The target is an SGNH hydrolase-type esterase domain-containing protein from Actinomycetes.

Target sequence: MQTKLSRRGALLSGALAVAGIALGRTPAVAAVPGESNGGVRIMPLGDSITDGYTPYPGGYRVRLWQLLTAGGYTIDFVGSQTNGPAELGDHDHEGHPGWRIDQLDANIATWLGQSDPRTILLLIGTNDLNQNHDIANAPARLSGLIDHIQALKPQSFLFVATIPPQSNATLEARVEAYNAAIPSVVAQKGPHVRLVKMYNALTTADLADGIHPTKAGYDKMAAVWYDALRAVPAALAPLHATHATAPTGS

Starting binder sequence: MTLEERMQELMEQLEAAEAAGDLERQIRVNIEILQAAQEGGASHEFLYNFIRVLTIGVEGDEIPEELIDELMELQQEYNERYREARRAAAQ

Co-folded model of the target and the binder:
Amino acid sequence: MQTKLSRRGALLSGALAVAGIALGRTPAVAAVPGESNGGVRIMPLGDSITDGYTPYPGGYRVRLWQLLTAGGYTIDFVGSQTNGPAELGDHDHEGHPGWRIDQLDANIATWLGQSDPRTILLLIGTNDLNQNHDIANAPARLSGLIDHIQALKPQSFLFVATIPPQSNATLEARVEAYNAAIPSVVAQKGPHVRLVKMYNALTTADLADGIHPTKAGYDKMAAVWYDALRAVPAALAPLHATHATAPTGS
Amino acid sequence: MTLEERMQELMEQLEAAEAAGDLERQIRVNIEILQAAQEGGASHEFLYNFIRVLTIGVEGDEIPEELIDELMELQQEYNERYREARRAAAQ
């Protein structure tokens, strides 16, 4: 198990070692355009916890894809970012490691125009708290981001998650305060904005480094997202549905 | 100075910063390493992943906010370069 400082030093040194190995060669470019199957467009939106980060690229999206596919849904993960293992059937997402609410907000119009999602899975705020970025107003920034999304995509569903616990006591106190404000923020937004109680599904034992989930932690998150989506069938159906696909045996 | 000599100097600086526990300096040296790697023709995918790994665990109290903002601007720049490269390869 690594301390926060020791892991940062090791990760930075490891990144340097990888950089040194890569320097001598022409750029290798992977041709991975957006992976569309004509399914319902779902945008995983957030930070490193949506990206999955190393060593768990794909994060909760891996198991969520498996659950949705096994449930009989045809979905299309969308976004400008790409990562994840081969078993993740669609690698597109809008998770940005290290990003804050204000940084998502500054780019959201572009991303929504590019991807046109039916449904958005928003989990954000960890970096606002960890970077000590005007923490008192983080709930107001979240409220503003939600308003911005609604103005741009009034018929899309927006699932807003509470953020996972953290092992550091100071950061955890910030997490609890921020999460306590989210239900009131969401309750004011109308029926297309849904609260997802992600925090309650995890403990600090589900964290790899005190911040980012383990594989098992990500699988728990996927189950929470899956249950939340299934509770709102329209979020898993096309906007102008010629037919809605209901899973057999829920 | 050759790119290889530059990179060796940066690696020595990074080791010294790590030994000193100087996280801000480690980050600044890694930004120079990223730029040197780009000049040396490192793949767009490698550069994209490099900057994302560098942002692990950033806390404002330990690192100047302007450095945090610089890291995020770099991340966005390399995101766009990789996206453009993927689009070009698909044509």

All structures and effects on binding described here come from computation, not from experiment.

The first mutant changes D to E at position 61 and Q to I at position 75. The binder's loop residue D61 only grazes target N132, while Q75, in helix 4, hydrogen-bonds to target W99 and the backbone of P97. For this binder, the pair is predicted to hinder binding severely, and no reliable complex emerges. Isoleucine cannot make the glutamine's hydrogen bonds, a plausible cause, though the loop mutation may share the blame. The starting design remains the baseline.

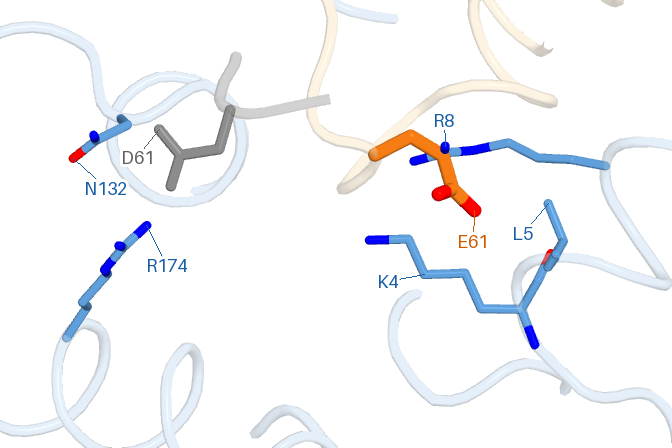
D to E at position 61, overlaid on the baseline pose near target K4, R8, N132 and R174, with the old side chain gray, the new one orange and target residues blue. Throughout, dashed lines are the polar contacts of just the one model drawn; some don't hold up in repeat predictions, and the text doesn't count them.

The next mutation is I to K at position 56, in helix 3, where the isoleucine lightly touches target Y53 and T54. This binder is predicted to bind far more weakly than the baseline, and the model cannot place it with confidence. Such light contact hardly explains the loss, but a charged amine may be poorly accommodated beside the tyrosine ring.

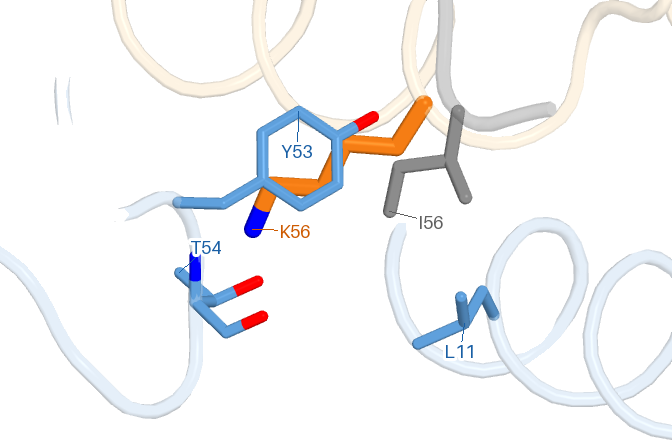
I to K at position 56, overlaid on the baseline pose near target L11, Y53 and T54.

Another mutant combines I to K at position 56 with R to G at position 52. Alongside the isoleucine's light contacts, the binder's R52 forms a salt bridge with target D51 and rests against P97. The modeled pair appears to impair binding greatly, leaving no dependable pose. Glycine gives up the salt bridge and can loosen a helix, but the lysine alone already does comparable damage, so the arginine's worth cannot be read from this result.

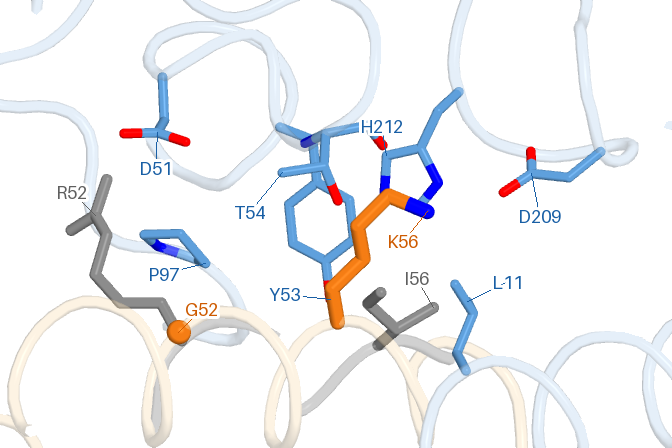
R to G at position 52 and I to K at position 56, overlaid on the baseline pose near target D51, Y53, T54 and P97.

Next come G to K at position 60 and D to Y at position 69. The binder's loop residue G60 makes a backbone-to-backbone hydrogen bond with target N130, and D69, in helix 4, forms a salt bridge with target R100. The variant is expected to lose much of its affinity, and its placement becomes uncertain. Lysine might crowd the loop or restrict its backbone, and tyrosine replaces a small partner for R100 with a bulky ring. Either could be responsible.

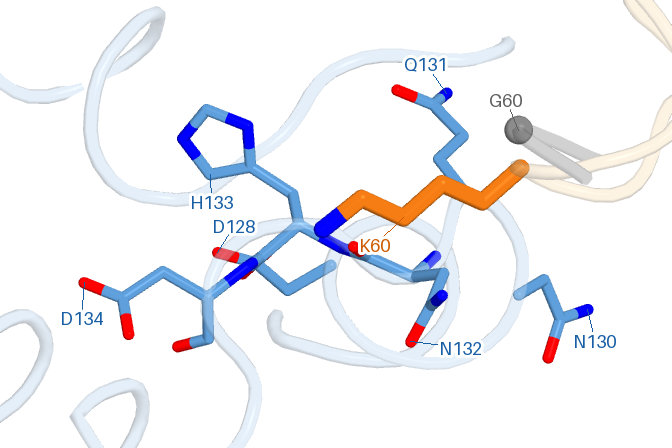
G to K at position 60, overlaid on the baseline pose near target N130, Q131 and N132.

Late in helix 4, R to Y at position 86 replaces an arginine that lies against target V32 and T82. In the prediction, this binder falls far short of the baseline and finds no convincing arrangement on the target. A rigid ring may be unable to follow this surface as the flexible arginine does, though the lost charge could also matter.

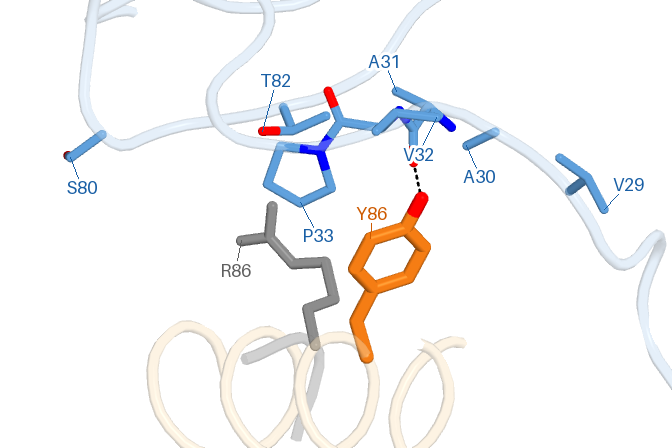
R to Y at position 86, with target V29, A31, V32 and T82.

The following mutant carries N to D at position 30 and G to Y at position 57. The binder's N30, in helix 2, has no lasting contact with the target, and G57, in helix 3, just reaches target R8. For this binder, the mutations are predicted to help binding plainly, and the mutant becomes the baseline.

D30 still makes no steady contact and Y57 only brushes target R7, but the pose shifts. Binder E18 gains a salt bridge with target R8, while binder F46 and V53 settle against target A15 and L11, respectively. The benefit seems to come from a better fit along the target's N-terminal helix. Added negative charge could suit its arginines, and replacing glycine could steady helix 3, but neither mutation is tested alone.

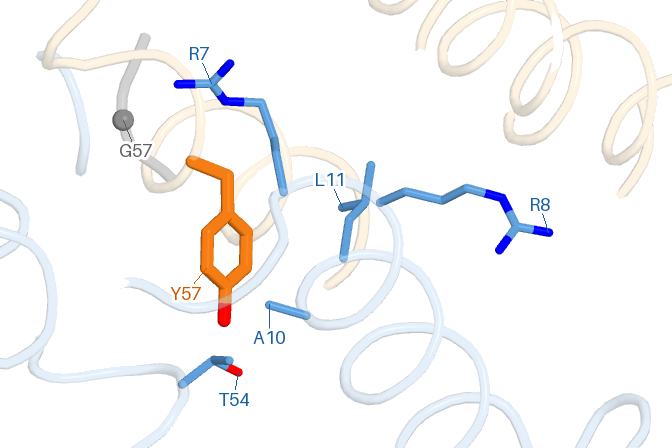
G to Y at position 57, with target R7, R8, L11 and T54.

On this baseline, R to G at position 52 is paired with G to E at position 60. The binder's R52 still pairs with target D51 and leans on P97, while G60 now sits in slight contact with target N130 and I211. Computed binding is far weaker than the baseline's, with no trustworthy pose. The lost salt bridge and the new side chain in the loop are both credible causes, and this pair cannot separate them.

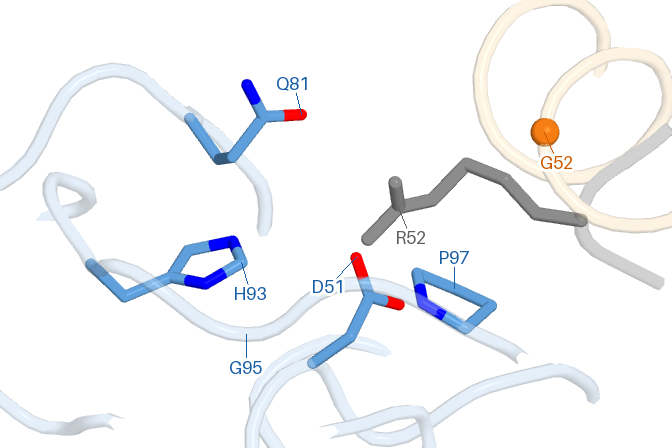
R to G at position 52, with target D51, Q81 and P97.

Another pair is E to H at position 18 and I to V at position 56. The binder's E18, in helix 1, holds the salt bridge to target R8, and I56 now nestles among target S48, Y53, P97 and H212. As modeled, the mutations appear to impair binding plainly, so neither is kept.

H18 lies against target R8 and L12 without a salt bridge, and the shorter V56 retains only Y53. The pose shifts, bringing binder F46 to target I21 and F50 to V18, and adding a hydrogen bond from binder N79 to target Q81. However, the F46 contact with target A15, the V53 contact with target L11 and the hydrogen bond from binder E59 to the target's G98 backbone all disappear. Lost charge pairing, a less well filled pocket, or both may account for the decline.

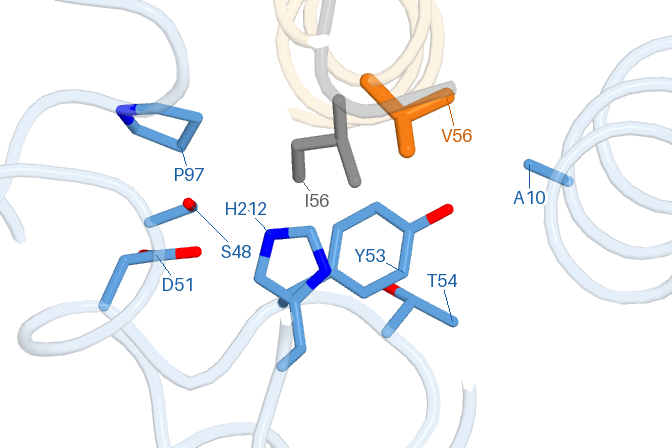
I to V at position 56, with target S48, Y53, P97 and H212.

H to P at position 44 alters a residue near the start of helix 3 that has no consistent target contact. The variant is predicted to lose affinity heavily, and the model does not settle on a complex. Contacts offer no explanation, but proline may distort the start of a helix that carries much of the interface.

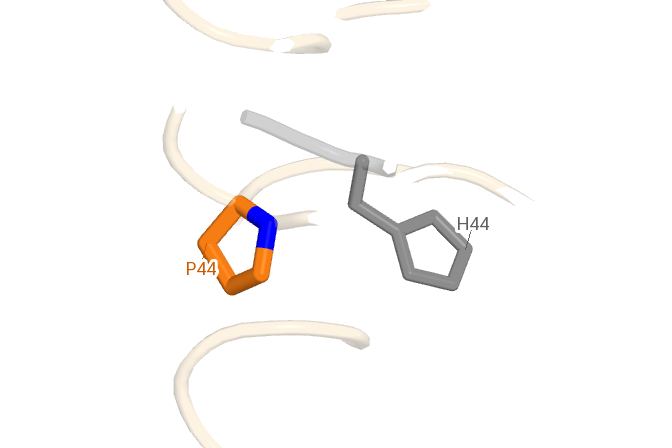
H to P at position 44, overlaid on the baseline pose, with no target residue close enough to be drawn.

D to Q at position 69 changes an aspartate that, in the current pose, only skims target R100. This binder outperforms the baseline by a large predicted margin and takes its place, carrying D30, Y57 and Q69 forward. The glutamine lightly touches target R100 and Q103, too little to explain the size of the gain. Its longer, neutral side chain may suit this polar edge, or it may stabilize helix 4, since glutamine favors helices more than aspartate does.

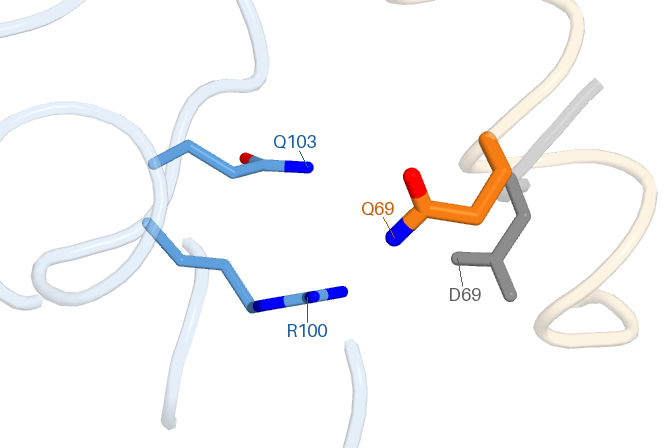
D to Q at position 69, with target R100 and Q103.

In helix 1, M to Q at position 7 replaces a methionine resting on target A15 and A19. For this binder, the mutation is expected to hinder binding sharply, and no reliable docking remains. The side chains are similar in length, so polarity is the likely problem: the alanines' methyl groups offer an amide no hydrogen-bonding partner.

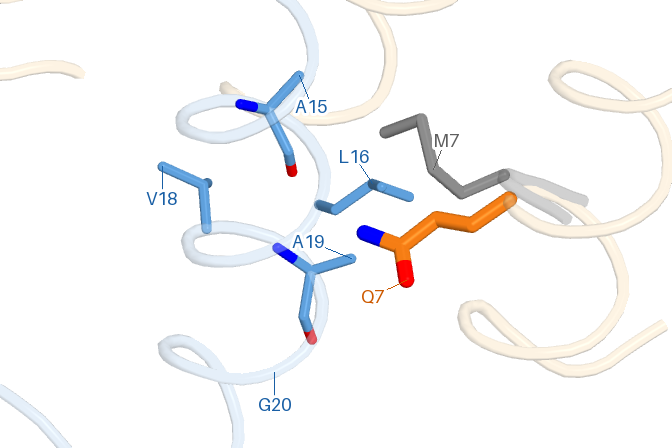
M to Q at position 7, overlaid on the baseline pose near target A15, L16, V18 and A19.

The next mutant has E to F at position 45 and G to W at position 60. The binder's E45, in helix 3, grazes target V29, and G60 is marginally in contact with target N130 and I211. Predicted binding is much weaker than the baseline's, and the pose is unresolved. Lysine, glutamate and tryptophan at position 60 have now all appeared in severely weakened mutants. This suggests that the loop needs glycine's size or flexibility, although each came with a second mutation.

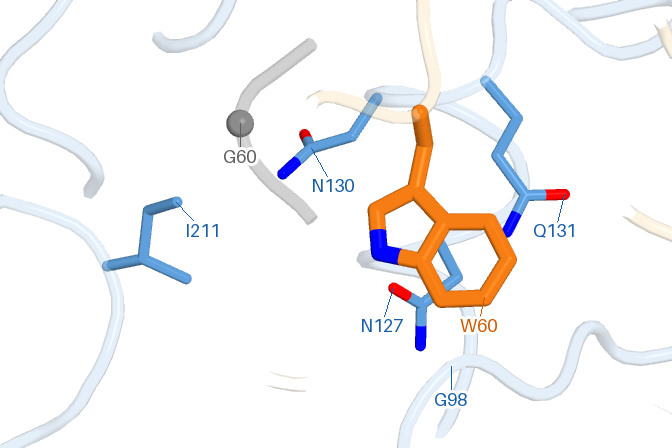
G to W at position 60, overlaid on the baseline pose near target N130, Q131 and I211.

In helix 4, Q to Y at position 69 is combined with Q to W at position 75. The binder's Q69 brushes target R100 and Q103, and Q75 hydrogen-bonds to target W99 and the P97 backbone. The modeled pair appears to impair binding severely, with no credible placement. Tryptophan is unlikely to reproduce the amide's bonds, and either ring could crowd the interface, so the cause remains ambiguous.

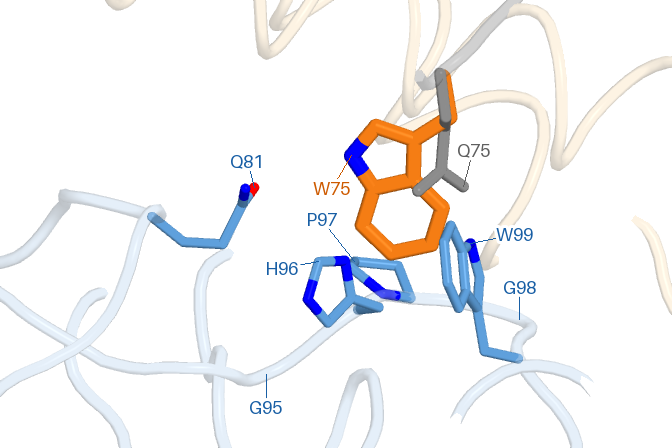
Q to W at position 75, overlaid on the baseline pose near target P97, G98 and W99.

V to E at position 53 comes together with M to A at position 72. The binder's V53 sits against target L11 and Y53, and M72, in helix 4, covers target G98, W99 and Q103. The variant is predicted to keep roughly the baseline's affinity and is not adopted.

E53 retains the contact with target L11 and adds a salt bridge to R7 and a hydrogen bond to T54, while A72 reaches only W99. Binder I56 trades target T54 for Y53, and binder Y57 gains a hydrogen bond to target R8. The new polar bonds might offset the lost packing, or both mutations might matter little.

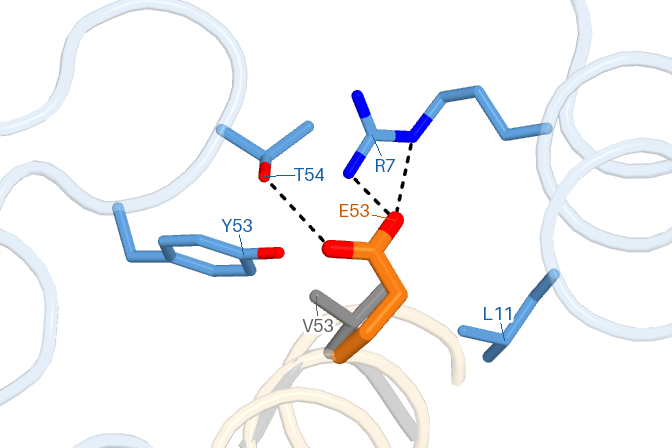
V to E at position 53, with target R7, L11, Y53 and T54.

I to M at position 33 changes a helix 2 residue in faint contact with target L12 and A15. In the prediction, this binder performs much like the baseline, which stays in place. M33 fits against target L12, and binder L54 gains contact with target L11. Either nonpolar side chain seems to suit this surface, and the added packing brings no evident benefit.

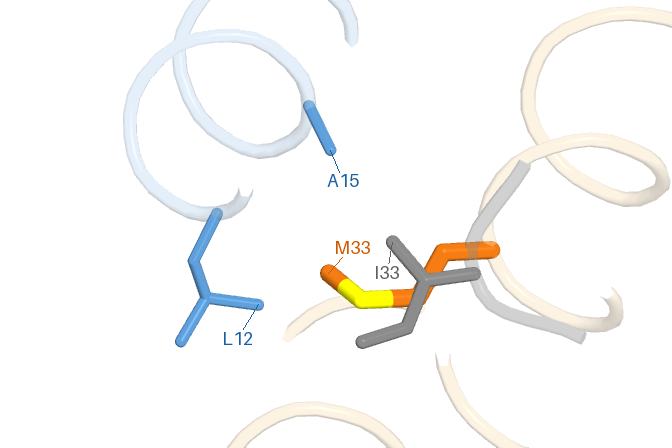
I to M at position 33, with target L12 and A15.

M to A at position 72 is also tested alone, removing the methionine that spans target G98, W99 and Q103. For this binder, the mutation is predicted to be about neutral for binding, and the baseline is retained. A72 touches only target W99, and binder Q75 loses its hydrogen bond to that tryptophan. The methionine's bulk and that particular bond therefore look dispensable. By inference, the glutamate at position 53 was also close to neutral in the earlier pair.

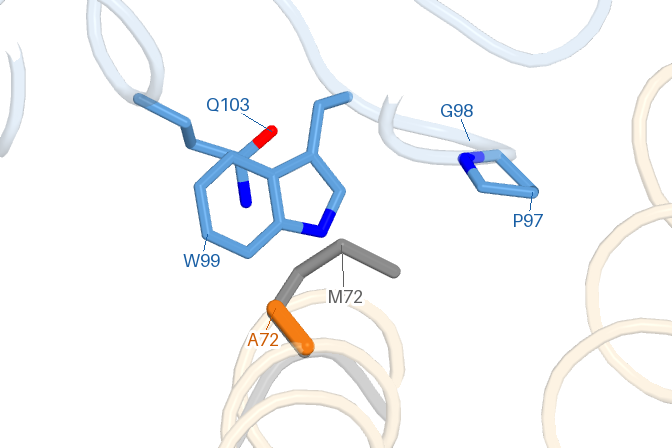
M to A at position 72, with target P97, G98, W99 and Q103.

The best design overall carries N to D at position 30, G to Y at position 57 and D to Q at position 69. It has a confidently modeled interface and is predicted to bind far better than the starting design.

Final binder sequence: MTLEERMQELMEQLEAAEAAGDLERQIRVDIEILQAAQEGGASHEFLYNFIRVLTIYVEGDEIPEELIQELMELQQEYNERYREARRAAAQ

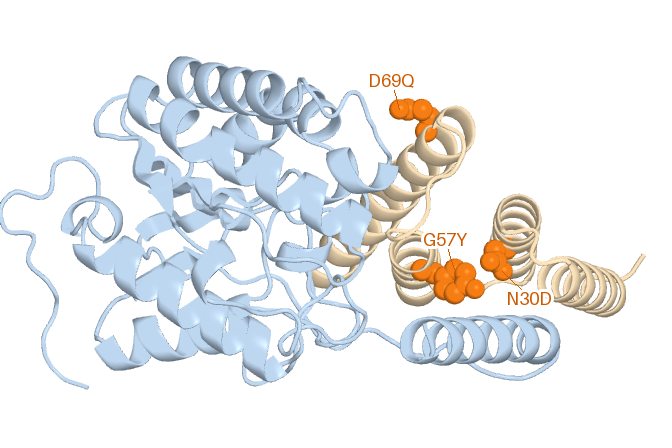
The whole final complex, with the target pale blue, the binder pale orange and the side chains that differ from the start as orange spheres.

The predictions favor a binder that covers the target's N-terminal helix with nonpolar side chains and meets its basic residues with acidic or polar ones. Binder M7, against target A15 and A19, has the most direct support for staying nonpolar, and M11, L14, F46 and F50 extend that surface. In the final model, target R8 forms salt bridges with binder E18 and D30, hydrogen-bonds to Q26 and lies against Y57. Binder D61, E62 and E65 pair with target K4, R174 and R100, respectively, though these bridges are not tested individually.

Elsewhere, the predictions favor isoleucine at position 56 against target S48, T54 and P97, glutamine over aspartate at position 69, and arginine over tyrosine at position 86 beside target T82. Binder R52 opposite target D51, G60 in the loop and Q75 at the target's P97 backbone are also worth preserving, although they are only ever changed in pairs. Binder E59 is never mutated, but its hydrogen bonds to target S48, H212 and the G98 backbone argue for keeping it.

There is some room to vary the binder, with methionine at position 33, alanine at position 72 and probably glutamate at position 53. The clearest things to avoid are glutamine at position 7, proline at position 44, lysine at position 56 and tyrosine at position 86, each of which alone causes a large predicted loss of binding.